Side-chain changes in an antibody Fv modelled against a chagasin domain protein

The target was a proteinase inhibitor I42 chagasin domain-containing protein from unclassified Spirochaetota, possibly a single domain of it: MLFACAVKPAVTVTDVDNGTKVEIQSGEFLAVKLEAQLGTGYGWKVVSESEELVLKGEPEQVSKQGHKPGGPDIQTFKFKAVKKGETTLRLQYIEAWKKKSKPLKEYTITVIVK

The starting Fv, its heavy chain (HC) and light chain (LC) each numbered sequentially, was: VH: EVQLVESGGGLIQPGGSLRLSCAASGFTYDGSIDSWVRQAPGKGLEWVSVITSKGKTYYADSVKGRFTISRDNSKNTLYLQMSSLRAEDTAVYYCARIESVSQIYWGQGTMVTVSS VL: DIQMTQSPFTLSASVGDRVTITCRASQSVYDVLNWYQQKPGKAPKLLIYAASRLASGVPSRFSGSESGTDFTLTISSLQPEDFATYYCQQHFSLPLTFGQGTKVEIK

In silico complex, binder last:
């Protein structure tokens, strides 16, 4: 198998879905796609812990308008639903080296695994 | 039963102001995303404004500076304050509540007519 | 802004026909696309979310699919209650945008 297909997420949520609820089935994937200015030293980090969701792989980063320096990027976090239940997924937009631990933004969704 | 009921529409002259209300019942009012969508007579749907569960607001370019979305959690009511109304704002205005990505509720709309 | 181009604008069909409606995004919206049904004088009703997932209570004759920036709504066997206008909507990026609509009429 030279090139295996990546698992396609069942549901994708974005910046506009902040505060919403998401239903997914056990074994399905949830993608969280958030805009970031990675060249500023800020980025999204997962700050919640959950039995229901497992973060899979390193977060992907794709320029919103191609690979242009200084332009916005989209960070993608992919979670597998592994246990039925309700959980809160939280991410914070923070400076990478932690000198300033105060986040600029938060992202929160309620995930219901069925 | 979940219901959204819009009110406050009517006939108004250009330059006038009007406040639309969207009363919600059967919801737990603690985390929804609420939106206004309009439809001019015989035309398609056009997004107007959204307020997130955290209270952040966004507007279509065509209404920025003239319309204000707000929400009163104690009354379970969404508002659209419209000012400097133009003929192009003539439409049925729907409120929509996003309880989850798969559960989106709509009211039946209220008509706003902007005419001399 | 992401433009959603819907085709056809009007479609005449008979009960029992297979109906296909297409929506093209001007740039990637991933699977962050909804399909709505609207009957005259009524509010829109969510049919499909996440490009391909049926909303609760929606009959299985409705389906959605995606290929790149092309999205398709299919009604496998048209029923009398399916004569309506259908809209796609992306909510990946602000401003939120709808397709122009496809009116499905009785032939």

All structures and shifts in binding were computed, and none was checked by experiment.

Step 1. Changing HC serine 53 to aspartate gave likely much worse binding. This CDR-H2 serine had rested against the target's loop residue Gly19, whereas the variant could not be placed reliably. A larger, charged group may have been hard to accommodate so near the backbone.

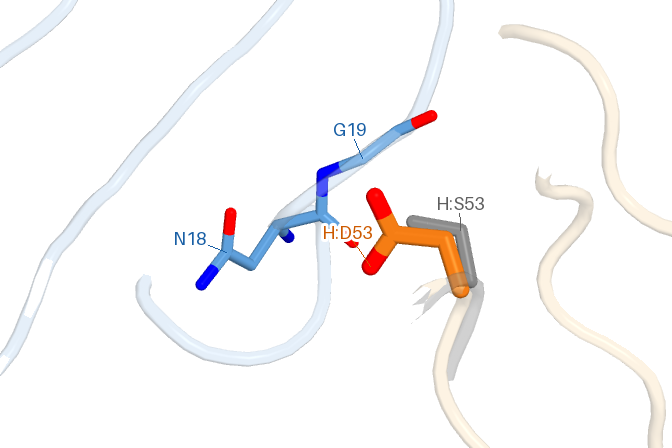
HC serine 53 (old side chain, gray) to aspartate (new, orange), overlaid on the earlier pose beside target Asn18 and Gly19 (blue). The close-ups each come from a single predicted structure, whose polar contacts are dashed; the text goes by what most predictions agree on, which may be fewer bonds.

Step 2. The LC arginine 53 to histidine variant was predicted to engage the target far less strongly than the incumbent, still the starting design. In CDR-L2, arginine had lain against target Ala10 and formed a salt bridge with Glu28. Histidine, shorter and mostly neutral, probably could not replace it, and no dependable pose emerged.

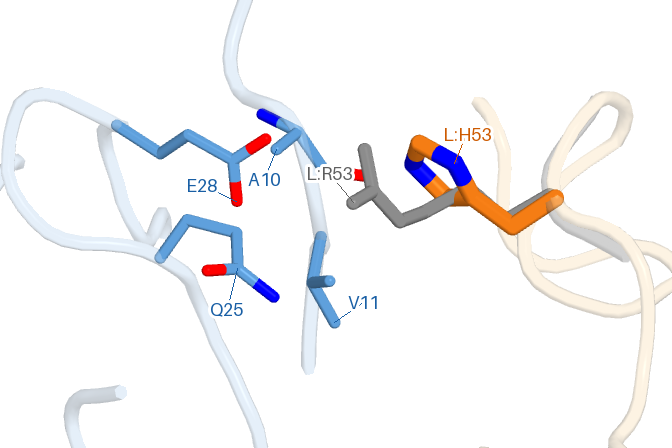
LC arginine 53 to histidine, overlaid on the earlier pose, with target Ala10, Val11, Gln25 and Glu28.

Step 3. Benchmarked against the incumbent, HC glutamate 99 to glutamine ranked lower for predicted binding. Both residues, in CDR-H3, only grazed target Thr20 and Lys21, so the contacts did not explain the loss.

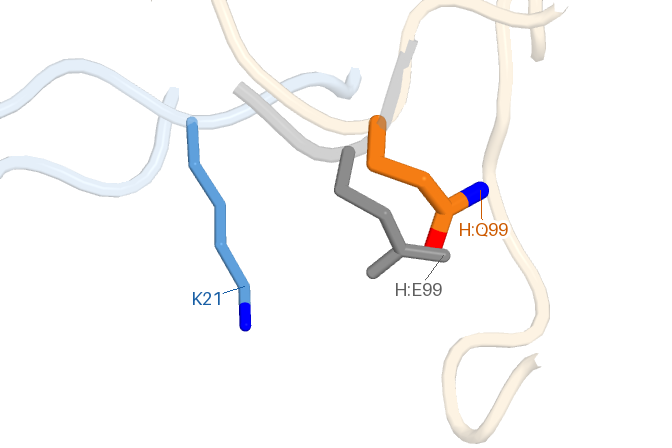
HC glutamate 99 to glutamine near target Lys21.

Step 4. Changing LC tyrosine 30 to glutamine seemed to diminish modelled affinity sharply. The CDR-L1 tyrosine had packed against target Lys33, and without it the complex became uncertain. An aromatic ring offers lysine a flat face that a flexible amide lacks.

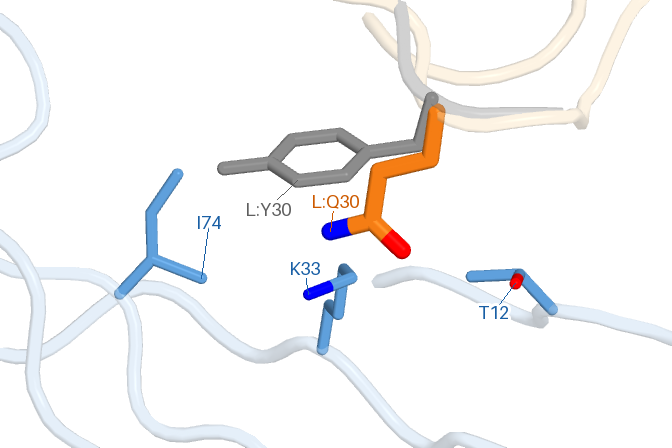
LC tyrosine 30 to glutamine, overlaid on the earlier pose, with target Thr12, Lys33 and Ile74.

Step 5. After HC glycine 31 was changed to asparagine, predicted binding remained comparable. This CDR-H1 position only brushed target Gly19 with either residue, and the incumbent was retained.

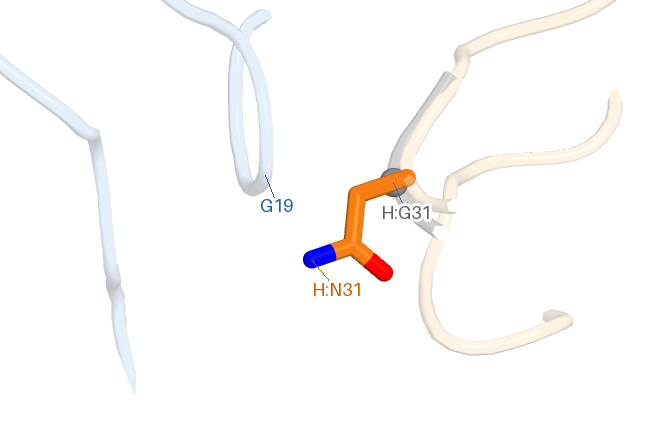
HC glycine 31 to asparagine near target Gly19.

Step 6. For LC aspartate 31 to asparagine, the prediction was better binding. The CDR-L1 aspartate had hydrogen-bonded to both the side chain and backbone of target Thr12. Asparagine kept a bond to Thr12 and reached the backbone of Pro9, plausibly because its amide can donate to a carbonyl, as a carboxylate cannot. This variant became the incumbent.

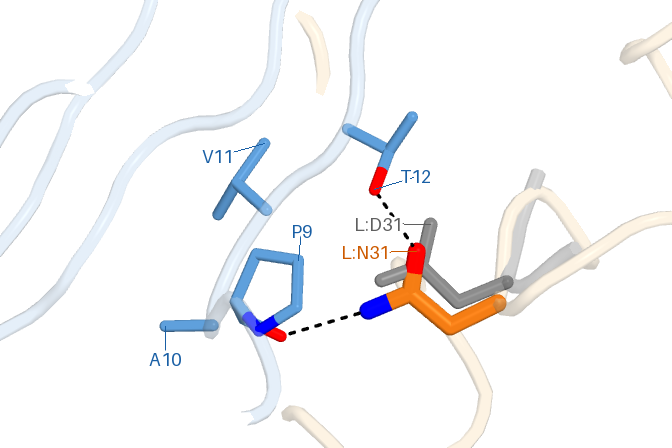
LC aspartate 31 to asparagine with target Pro9, Ala10, Val11 and Thr12.

Step 7. The LC arginine 53 to tyrosine variant engaged the target much more weakly than the new incumbent in the prediction. No trustworthy pose replaced the one in which arginine met target Ala10 and Glu28. Together with histidine, this suggested that a ring could not substitute for a long, positive side chain.

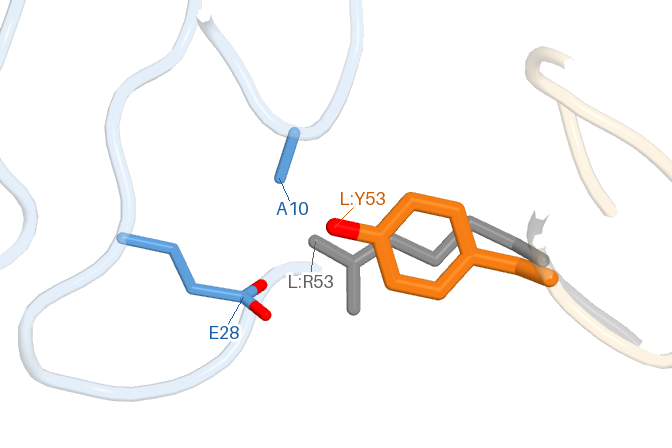
LC arginine 53 to tyrosine, overlaid on the earlier pose, with target Ala10 and Glu28.

Step 8. Set against the incumbent, LC tyrosine 30 to glycine ranked far lower for computed binding. Glycine left no side chain to cover target Lys33, and the binder's placement was again unresolved.

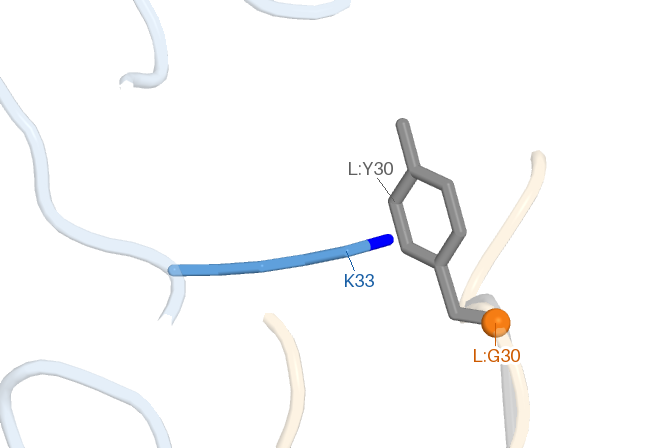
LC tyrosine 30 to glycine beside target Lys33.

Step 9. Changing LC phenylalanine 92 to valine appeared to leave predicted affinity intact. In CDR-L3, phenylalanine had touched target Thr14 and Lys33. Valine lost Lys33 but stayed against Thr14 and added a backbone hydrogen bond to it, perhaps an even exchange. Phenylalanine was kept.

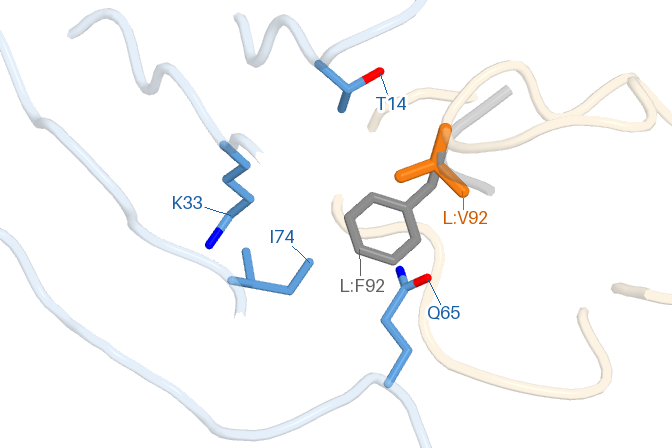
LC phenylalanine 92 to valine with target Thr14, Lys33, Gln65 and Ile74.

Step 10. With HC serine 102 changed to leucine, modelled binding deteriorated severely. The CDR-H3 serine had hydrogen-bonded to target Glu23, while the variant had no well-defined pose. Leucine lacks a hydroxyl and would presumably have put nonpolar bulk beside the carboxylate.

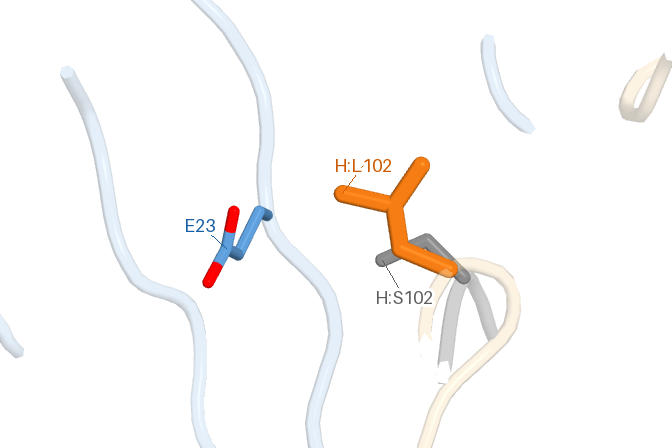
HC serine 102 to leucine beside target Glu23.

Step 11. The verdict on LC tyrosine 30 to tryptophan was likely much worse binding. Tryptophan preserved the packing on target Lys33 and extended to Thr76 and Lys78, but LC Phe92 lost its contact with Thr14. The larger ring may have disturbed the neighbouring fit, so aromatic character alone seemed insufficient.

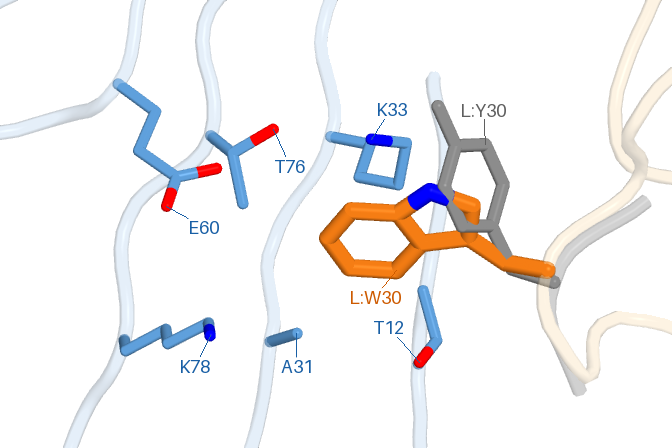
LC tyrosine 30 to tryptophan with target Thr12, Ala31, Lys33, Glu60, Thr76 and Lys78.

Step 12. The LC alanine 50 to leucine variant was expected to engage the target less strongly than the incumbent. The CDR-L2 alanine had sat at the margin of target Ala10 and Val11. With leucine, the binder adopted a different pose and this residue skimmed Tyr42, suggesting too little room in the original arrangement.

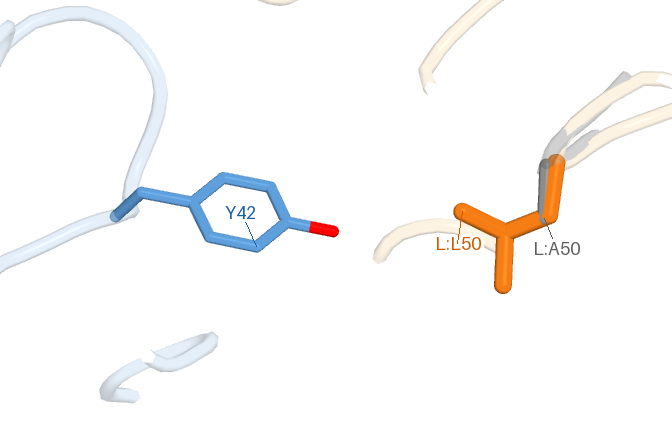
LC alanine 50 to leucine near target Tyr42, with the earlier binder overlaid on the new pose.

Step 13. Benchmarked against the incumbent, HC valine 101 to proline ranked far higher for predicted binding. The CDR-H3 valine had packed on target Val22 and made a backbone-to-backbone hydrogen bond with Lys21. Proline gave up that bond but contacted both Val11 and Val22. Elsewhere, HC Tyr29 gained packing and a hydrogen bond at target Thr20, and HC Ser53 bonded to the Gly19 backbone. The rigid ring may have shaped the loop to seat the heavy chain better. The change was carried forward.

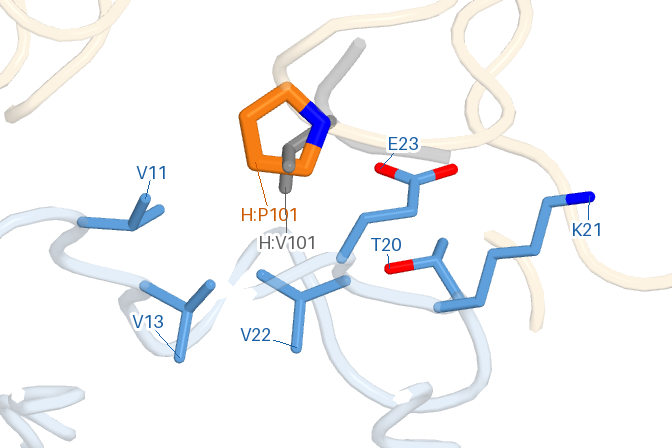
HC valine 101 to proline with target Val11, Val13, Thr20, Lys21, Val22 and Glu23.

Step 14. Shortening LC glutamine 27 to asparagine seemed not to alter computed affinity. Either amide in this CDR-L1 position lay against target Gln65, and the incumbent stood.

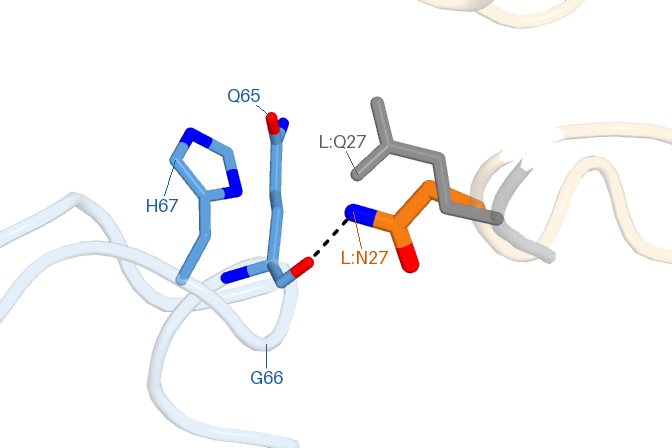
LC glutamine 27 to asparagine with target Gln65, Gly66 and His67.

Step 15. When LC tyrosine 30 was changed to glutamine in the proline-bearing incumbent, predicted binding deteriorated steeply. As in step 4, no reliable pose was found without the ring on target Lys33. The heavy-chain gain apparently could not compensate.

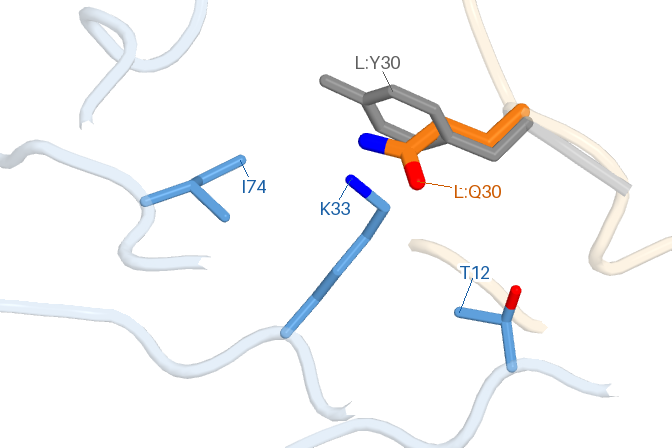
LC tyrosine 30 to glutamine, overlaid on the preceding design's pose, with target Thr12, Lys33 and Ile74.

Step 16. Changing LC leucine 96 to tryptophan gave likely better binding. The CDR-L3 leucine had made no consistent contact, whereas tryptophan packed on target Val16, in a short helix. The larger ring probably spanned a gap to this hydrophobic residue, and the variant became the incumbent.

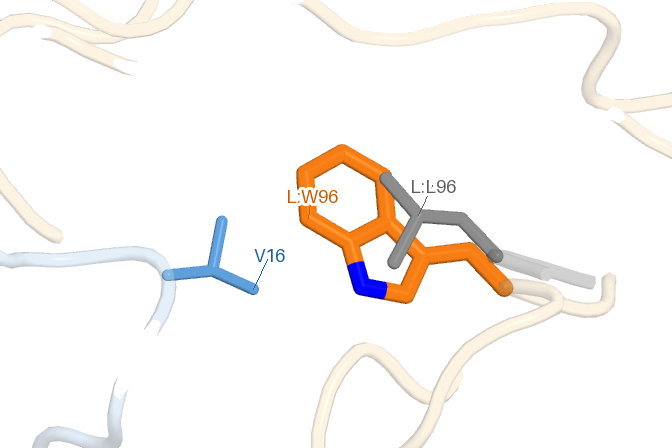
LC leucine 96 to tryptophan beside target Val16.

Step 17. The HC glutamate 99 to asparagine variant was predicted to engage the target about as strongly as the incumbent. The backbone-to-backbone hydrogen bond that this position now made with target Lys21 persisted, while HC Gln103 switched its hydrogen bond from Lys21 to Glu23. The charge thus seemed dispensable in this background, although glutamine had fared worse in the starting design. Glutamate was retained.

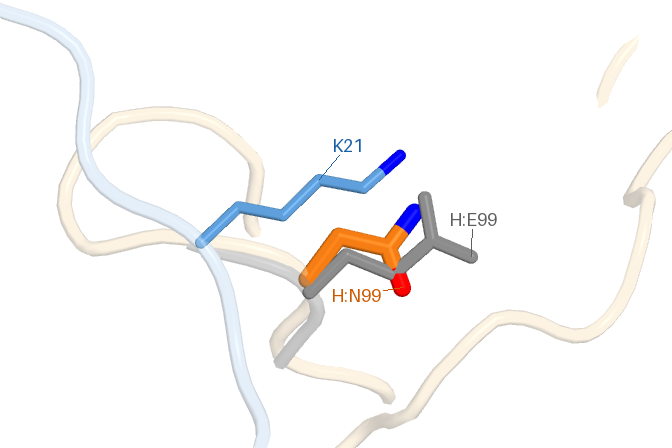
HC glutamate 99 to asparagine near target Lys21.

The best design combined LC Asn31, HC Pro101 and LC Trp96, and was predicted to bind far better than the starting Fv, with a confidently modelled interface: VH: EVQLVESGGGLIQPGGSLRLSCAASGFTYDGSIDSWVRQAPGKGLEWVSVITSKGKTYYADSVKGRFTISRDNSKNTLYLQMSSLRAEDTAVYYCARIESPSQIYWGQGTMVTVSS VL: DIQMTQSPFTLSASVGDRVTITCRASQSVYNVLNWYQQKPGKAPKLLIYAASRLASGVPSRFSGSESGTDFTLTISSLQPEDFATYYCQQHFSLPWTFGQGTKVEIK

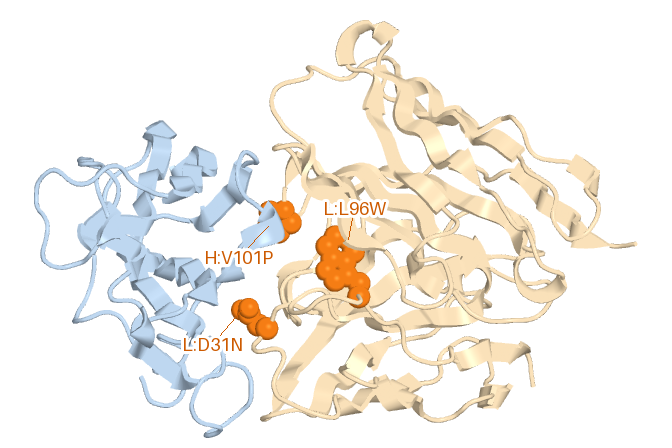
The final complex, with the target pale blue, the binder pale orange and side chains differing from the start as orange spheres.

The predictions favored a binder that covered the target from Pro9 to Glu23 and also reached Glu28 and Lys33. Hydrophobic sites suited HC Pro101 against Val11 and Val22, and LC Trp96 at Val16, alongside LC Leu94 and HC Ile33. Polar sites suited the neutral amide of LC Asn31 at Thr12 and the nearby backbone, the hydroxyl of HC Ser102 at Glu23, and the charge of LC Arg53 at Glu28. Target Lys33 was best served by LC Tyr30, which outperformed smaller and larger replacements alike.

The models tolerated the substitutions tried at HC 31, LC 27 and LC 92, and were mixed on amides at HC 99. They argued against aspartate at HC 53 beside target Gly19, leucine at HC 102 or LC 50, and any of the tested replacements for LC Tyr30 or Arg53.